The target is a tetracycline repressor-like C-terminal domain-containing protein from Streptomyces, and the sequence used may be just one domain of it. Its binding site was a largely helical surface, with hydrophobic and aromatic side chains bordered by charged ones. The binder was a 92-residue minibinder. All structures and effects on binding described here were predicted by computation, and none was measured.

Target sequence: MVTYGRDEVSRGTVFLVGVLTAHIIGQQDGGGADRLDPLSDLIPAVIRKLPSFELADPAQVPMVTGVLMAAAMGMNTVAWRDQFGTIPPKEALAHNFVLWLLADLFDSLVEQPSATDLLMRETFNSMTAEPG

Starting binder: MKKEIKKLAKVVAKEVVKRIKKGRDLEFLLFQAYVDAVLFLGPEEVKEFFKELAKVLKEKLDELDEEAKEKLKEFIKMLKKEIKKMEEEEEQ

Predicted structure:
């Protein structure tokens, strides 16, 4: 296992929130005819469940929401978050709790318990497979 | 820091058990637990966190049906393997 610093893991978590959110939204858009904003359901559902993690600090909800909004709008979540400086530890932890929840949602939407795992493996493989 | 390690281990153990029942991939669960530890505790505390997590998860085995119990036992073995790797790296 390669050892990573807290900042690298924090930015990686924000990146993965972006990836997973984009794929969840893609599942909502697959029907074509229904243009309901999945954002009005996705973000509230995640934020509503965040307190189920005892260590989730509610003060982090605005920035968690901001990253989710940026992802839903198709923005680079790391670039968007970098505008606000270094990610504090309590915020970073909240992002990873969000990732726990997004994984639940994605696996449920595609009806496959390992769907998020496969997506993460594909994402990492595509990052290392590009010849340069 | 020992108090924070115990707090996080309880939180993560609850989430691990919940997702094992749902069939989530064990390597992904290990990744998620690792990330929580780095973010909340710092990378230097991951080994002690994994030790505490394994302890808490062992206590939860009796709450599970046989299928989930076997998967949780496998996850605990994965934690012990990672602890051993980290101890070997510290000898470098």
């Amino acid at each position: 296992m390669v050892t990573y610093g807290r900042d690298e893991v924090s930015r990686g978590t924000v990146f993965l929130v972006g990836v997973l959110t984009a794929h969840i939204i893609g599942q909502q858009d697959g029907g074509g005819a229904d243009r309901l904003d999945p954002l009005s359901d996705l973000i509230p559902a995640v934020i509503r469940k965040l307190p189920s993690f005892e260590l989730a600090d509610p003060a982090q909800v605005p920035m968690v929401t901001g990253v989710l909004m940026a992802a839903a709008m198709g923005m680079n979540t790391v670039a968007w978050r970098d505008q606000f400086g270094t990610i504090p530890p309590k915020e970073a932890l909240a992002h990873n709790f969000v990732l726990w929840l997004l994984a639940d949602l994605f696996d449920s939407l595609v009806e496959q318990p390992s769907a998020t795992d496969l997506l993460m493996r594909e994402t990492f493989n595509s990052m290392t497979a590009e010849p340069g | 820091m020992k108090k924070e390690i115990k707090k996080l281990a309880k939180v993560v153990a609850k989430e691990v058990v919940k997702r094992i029942k749902k069939g989530r991939d064990l390597e992904f669960l290990l990744f998620q637990a690792y990330v929580d530890a780095v973010l909340f505790l710092g990378p230097e505390e991951v080994k002690e966190f994994f030790k505490e997590l394994a302890k808490v998860l062992k206590e939860k085995l009796d709450e599970l049906d046989e299928e989930a119990k076997e998967k949780l036992k496998e996850f605990i073995k994965m934690l012990k393997k990672e602890i051993k790797k980290m101890e070997e790296e510290e000898e470098q």

In the starting model, the binder's first helix lay against the target's Phe53, Leu55 and Trp100. Its second helix ran across the target's Val9, Leu93, Asn96, Trp100 and Met120. Between these helices, a loop placed the binder's Arg24 beside the target's Asp104 and Asp107.

## Variant 1: positions 15 and 25

With lysine in place of Glu15 and glutamine in place of Asp25, predicted binding was greatly reduced. Glu15 had rested against the target's Phe53 and Trp100, while Asp25 had formed a salt bridge with its Arg121. The variant could not be placed reliably on the target, so neither replacement could be singled out. The starting design was kept.

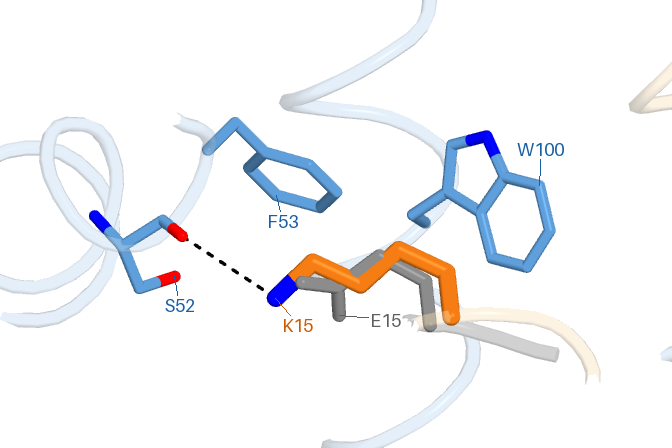
Lysine in place of Glu15 near the target's Ser52, Phe53 and Trp100, with the old side chain gray, the new one orange and target residues blue. In every panel, a dashed line is a polar contact in that particular model; the description keeps to bonds found in a majority of the models.

## Variant 2: positions 16 and 36

Tryptophan in place of Val16 and serine in place of Asp36 were predicted to be tolerated. The tryptophan packed against the target's Trp100, which valine had only grazed. The short serine kept a hydrogen bond to the target's Asn96 but no longer reached its Leu93 or Trp100. Gains and losses may have cancelled, and the starting design stayed.

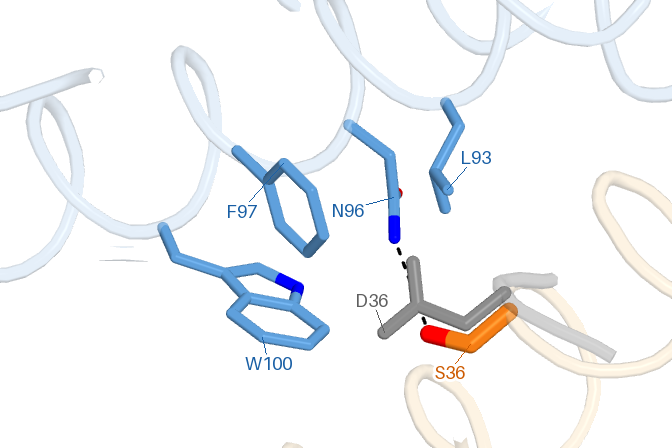
Serine in place of Asp36, with the target's Leu93, Asn96 and Trp100.

## Variant 3: positions 7 and 40

Predicted affinity increased with glutamate in place of Lys7 and tyrosine in place of Phe40. Tyrosine preserved the aromatic packing against the target's Leu55 and Leu93, while glutamate touched Leu55 less than lysine had. These contacts did not explain the gain. Both replacements were carried forward in the best design so far.

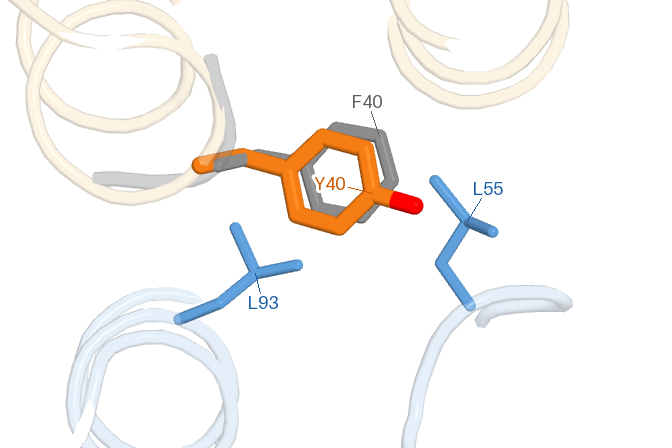
Tyrosine in place of Phe40, beside the target's Leu55 and Leu93.

## Variant 4: positions 25 and 39

Asparagine in place of Asp25, with valine in place of Leu39, was predicted to be advantageous. Asparagine gave up the salt bridge to the target's Arg121 but removed a negative charge beside its Asp117, plausibly relieving repulsion. The smaller valine kept leucine's contacts with the target's Val9, Ser10, Ala92 and Leu93. Either could have helped, and both were retained.

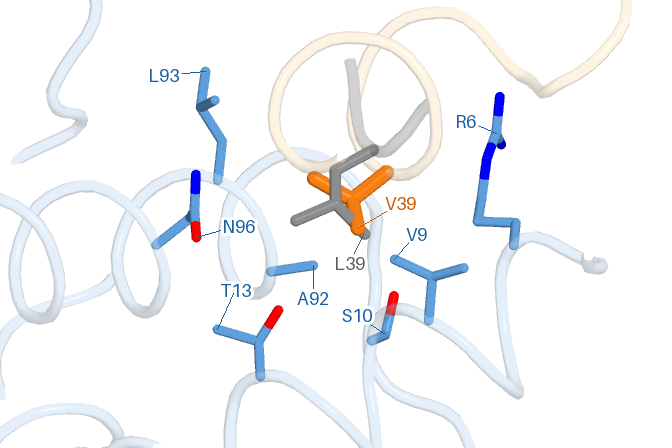
Valine in place of Leu39, among the target's Val9, Ser10, Ala92 and Leu93.

## Variant 5: positions 15 and 32

Asparagine in place of Glu15 and arginine in place of Gln32 gave weaker predicted binding. Asparagine still lay against the target's Phe53 and Trp100. Arginine hydrogen-bonded to its Asn96 and reached further than glutamine, to Leu99 and Met120. Partly burying a positive charge may have been costly, as may losing the glutamate. Neither replacement was kept.

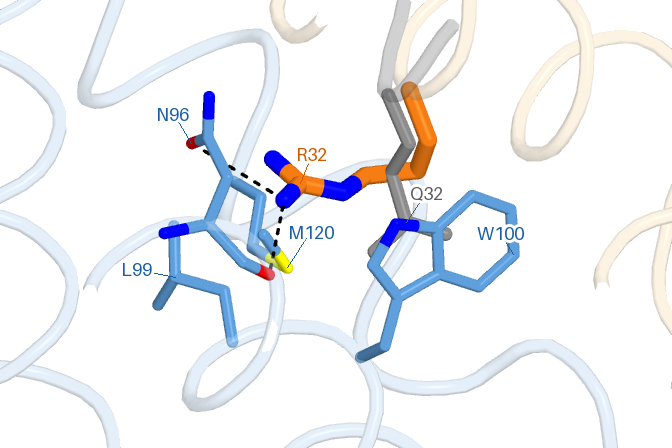
Arginine in place of Gln32, with the target's Asn96, Leu99, Trp100 and Met120.

## Variant 6: positions 27 and 89

Predicted binding was essentially unchanged by aspartate in place of Glu27 and aspartate in place of Glu89. Shortening residue 27 removed a salt bridge to the target's Arg121, suggesting that this pairing contributed little. Residue 89 had no lasting target contact in either form. The variant was not adopted.

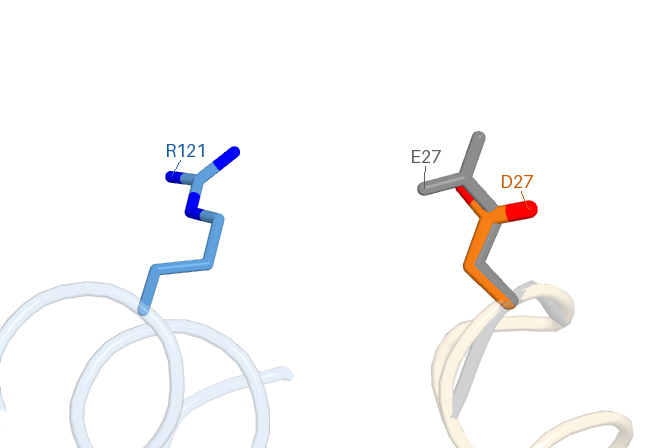
Aspartate in place of Glu27, near the target's Arg121.

## Variant 7: positions 41 and 82

With tyrosine in place of Leu41 and alanine in place of Glu82, predicted affinity decreased. Residue 41 still bonded to the target's Arg6 through its backbone, so the ring added no contact. Alanine lost only a marginal touch with the target's Met1. Elsewhere, the binder's Gln32 lost its backbone hydrogen bond to the target's Asn96, but the cause of the decline was unclear. Both replacements were dropped.

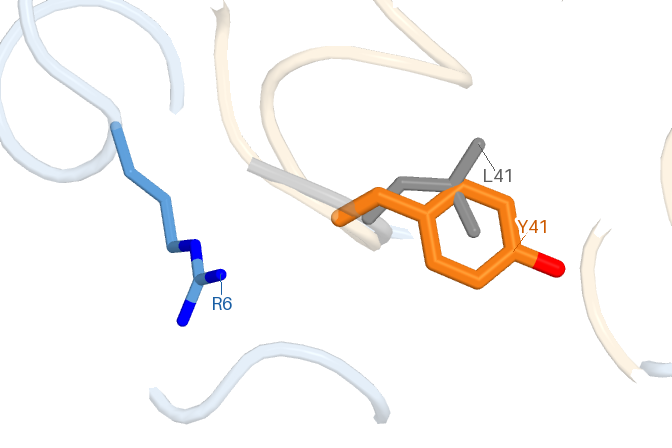
Tyrosine in place of Leu41, beside the target's Arg6.

## Variant 8: positions 31 and 33

Tryptophan in place of Phe31 and glutamine in place of Ala33 left predicted binding about the same. The larger ring kept contact with the target's Leu16 but lost its Phe124. Glutamine, like alanine, only brushed the target's Trp100. The added bulk apparently offered nothing, and the best design so far stood.

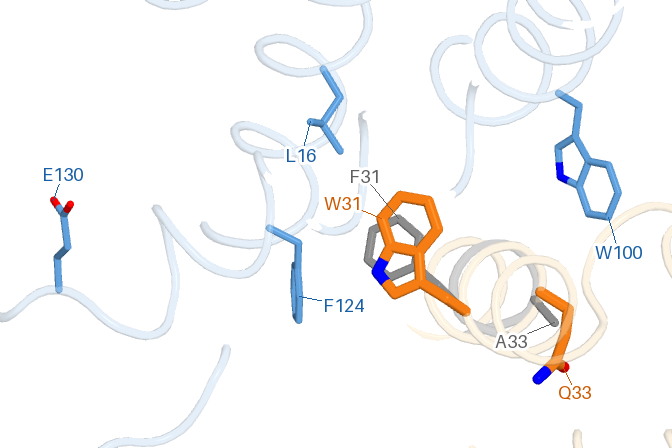
Tryptophan in place of Phe31 and glutamine in place of Ala33, with the target's Leu16, Trp100 and Phe124.

## Variant 9: positions 15 and 89

Aspartate in place of Glu15, with threonine in place of Glu89, was predicted to be severely damaging. Residue 15 still met the target's Phe53 and Trp100, and residue 89 remained out of contact, so the contacts gave no explanation. Every variant altering Glu15 had now fared worse, suggesting that both its length and its charge mattered, although it was never changed alone. The variant was discarded.

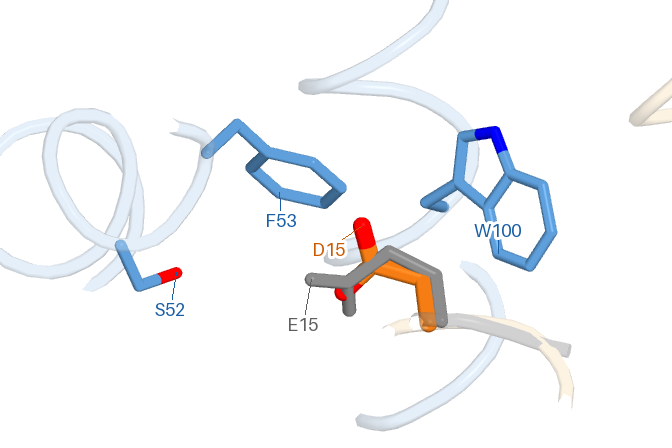
Aspartate in place of Glu15, with the target's Ser52, Phe53 and Trp100.

## Variant 10: positions 22 and 23

Predicted binding was reduced with threonine in place of Lys22 and threonine in place of Gly23. Both old residues had only skimmed the target. Thr22 now packed against its Pro113 and Thr23 hydrogen-bonded to its Asp117, but the binder's Arg24 lost its salt bridge to the target's Asp104. That loss may have outweighed the gains, and neither threonine was kept.

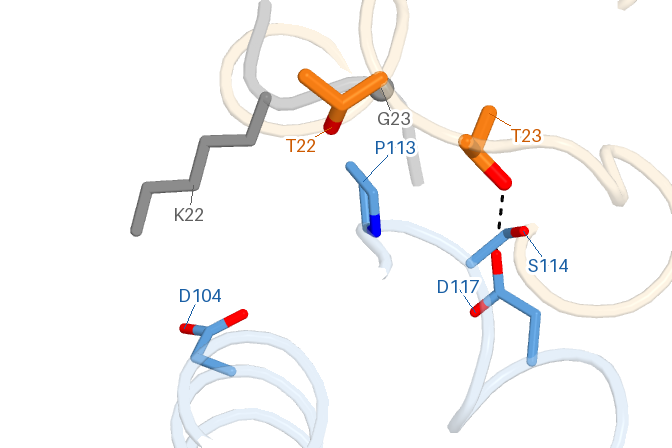
Threonines in place of Lys22 and Gly23, near the target's Asp104, Pro113 and Asp117.

## Variant 11: positions 34 and 35

Tryptophan in place of Tyr34 and methionine in place of Val35 gave stronger predicted binding. Tyrosine had contacted the target's Met1, whereas the broader tryptophan also covered its Tyr4 and Val9. Methionine kept Val9, reached the target's Leu99 and made a backbone hydrogen bond to its Asn96. The pair probably buried more hydrophobic surface, and the variant became the best design so far.

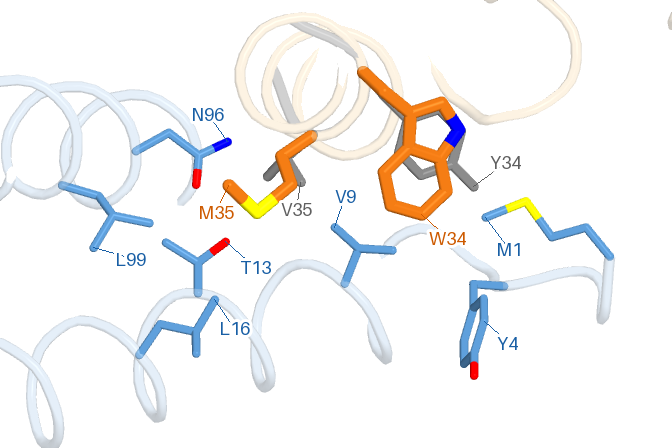
Tryptophan in place of Tyr34 and methionine in place of Val35, with the target's Met1, Tyr4, Val9, Asn96 and Leu99.

## Variant 12: positions 23 and 31

Alanine in place of Gly23 and methionine in place of Phe31 were predicted to be damaging. Methionine lost the ring's packing against the target's Leu16 and Phe124. Alanine made no lasting contact, and the binder's neighboring Arg24 lost its salt bridges to the target's Asp104 and Asp107. Either loss could account for the result, and the variant was set aside.

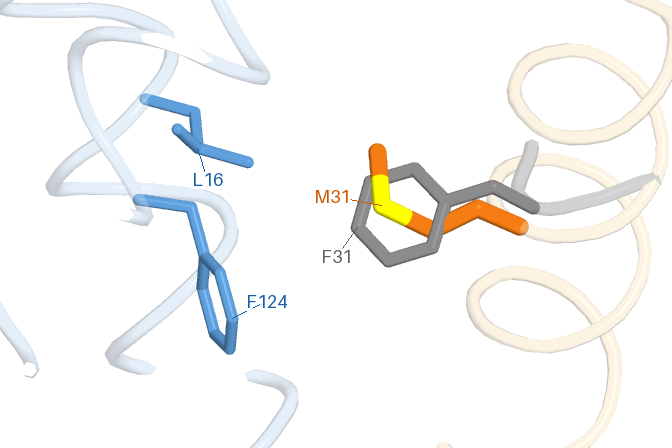
Methionine in place of Phe31, near the target's Leu16 and Phe124.

## Variant 13: positions 28 and 34

Predicted affinity decreased with tyrosine in place of Phe28 and tyrosine in place of Trp34. Residue 28 traded the target's Thr116 for its Ala103, keeping Asp117 and Met120. The smaller ring at 34 held the target's Tyr4 but lost its Met1 and Val9. This fitted a benefit from tryptophan, though the new hydroxyl at 28 might also have hurt. Neither replacement was retained.

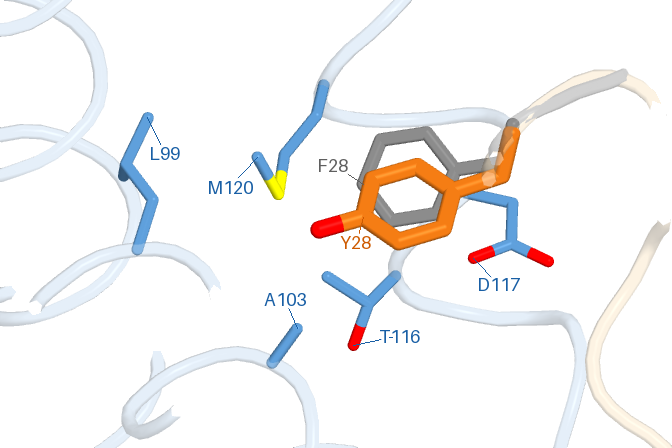
Tyrosine in place of Phe28, among the target's Ala103, Thr116, Asp117 and Met120.

## Variant 14: positions 38 and 42

With isoleucine in place of Val38 and phenylalanine in place of Gly42, predicted binding was weaker. Isoleucine met the target's Val9 as valine had, but the binder's Trp34 lost that contact, perhaps through crowding. Phenylalanine, like the loop glycine before it, hardly reached the target's Arg6. The best design so far was unchanged.

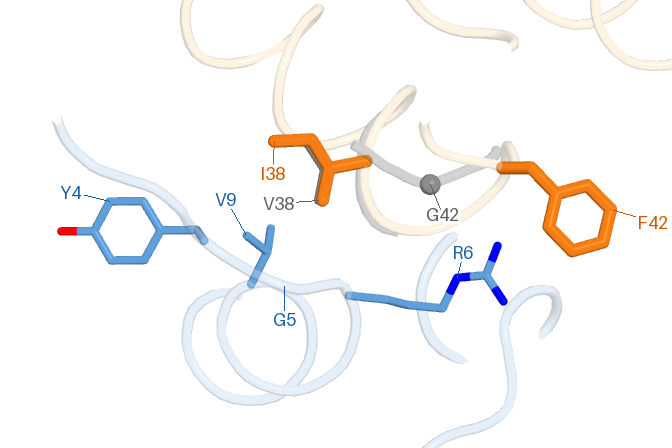
Isoleucine in place of Val38 and phenylalanine in place of Gly42, with the target's Arg6 and Val9.

## Variant 15: positions 23 and 38

Valine in place of Gly23 and leucine in place of Val38 reduced predicted binding. Leucine simply kept the contact with the target's Val9. Val23 found no lasting partner, and the binder's Arg24 again parted from the target's Ala103, Asp104 and Asp107. Glycine may permit a backbone turn that aims this arginine at the acids. Both replacements were dropped.

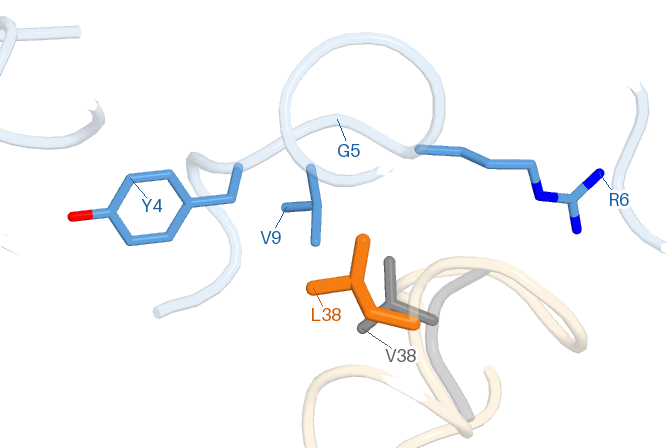
Leucine in place of Val38, near the target's Tyr4, Arg6 and Val9.

## Variant 16: positions 11 and 23

Predicted affinity decreased sharply with tryptophan in place of Val11 and tyrosine in place of Gly23. Tryptophan kept the target's Phe97 and reached its Phe53 and Trp100, but left Leu55. Tyrosine made only glancing contacts, and the binder's Arg24 once more lost its salt bridges. A disturbed loop and excess bulk at 11 may both have contributed. The variant was not kept.

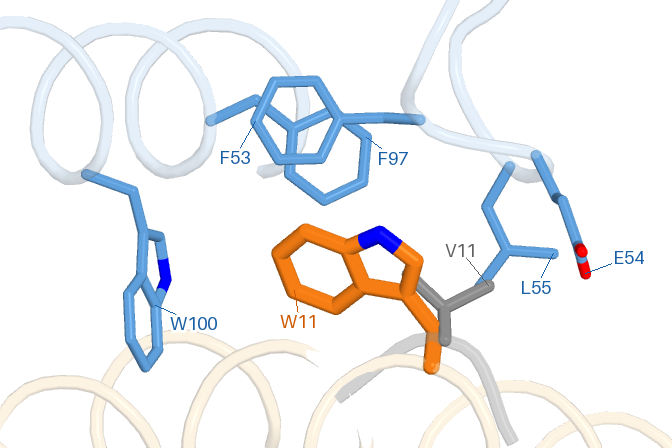
Tryptophan in place of Val11, among the target's Phe53, Leu55, Phe97 and Trp100.

## Variant 17: positions 14 and 40

Serine in place of Lys14 and tryptophan in place of Tyr40 were predicted to be tolerated. Serine gave up only a faint contact with the target's Ser52. Tryptophan kept the target's Pro89 and Leu93 and added its Lys90, while the binder's Arg24 lost the salt bridge to Asp107. With no clear net gain, the variant was not adopted.

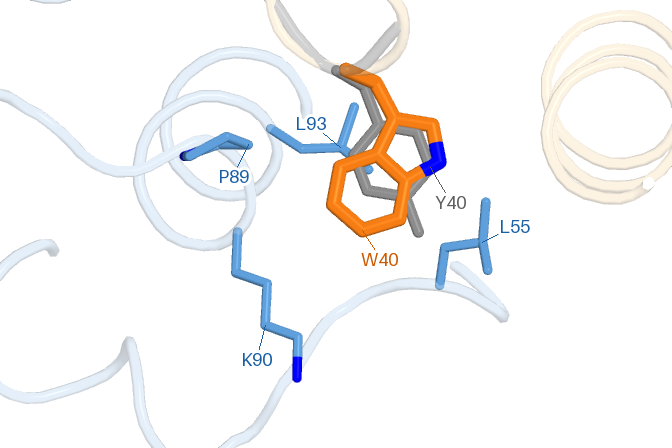
Tryptophan in place of Tyr40, with the target's Pro89, Lys90 and Leu93.

## The final design

Variant 11 was the best overall, with a confidently modelled interface and much stronger predicted binding than the start. It carried Glu7, Asn25, Trp34, Met35, Val39 and Tyr40.

Final binder: MKKEIKELAKVVAKEVVKRIKKGRNLEFLLFQAWMDAVVYLGPEEVKEFFKELAKVLKEKLDELDEEAKEKLKEFIKMLKKEIKKMEEEEEQ

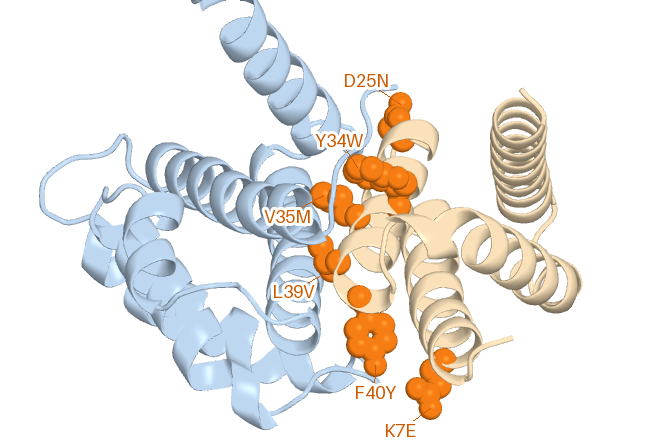
The final complex, with the target pale blue, the binder pale orange and side chains that differ from the start as orange spheres.

## What the target wants

Replacements came in pairs, so preferences at single positions remain inferences. The predictions favored a hydrophobic face on the binder's second helix: Phe28 against the target's Met120, an aromatic residue at 31 against Leu16, and tryptophan at 34 with methionine at 35 around Val9. Compact valines suited binder positions 38 and 39, and tyrosine or tryptophan at 40 covered the target's Leu93.

Around the target's Trp100, the predictions favored keeping the binder's Glu15 and Gln32, with a hydrogen-bonding residue at 36 for the target's Asn96. At the acidic edge, the favored design paired its Arg19 and Arg24 with the target's Asp104 and Asp107, and set a neutral Asn25 beside the target's Asp117.

The clearest things to avoid were replacing Glu15 or Gly23, since every such variant had weaker predicted binding. Variants with added bulk at 11, 38, 41 or 42 also fared worse, and extra contacts alone were no guarantee of higher predicted affinity.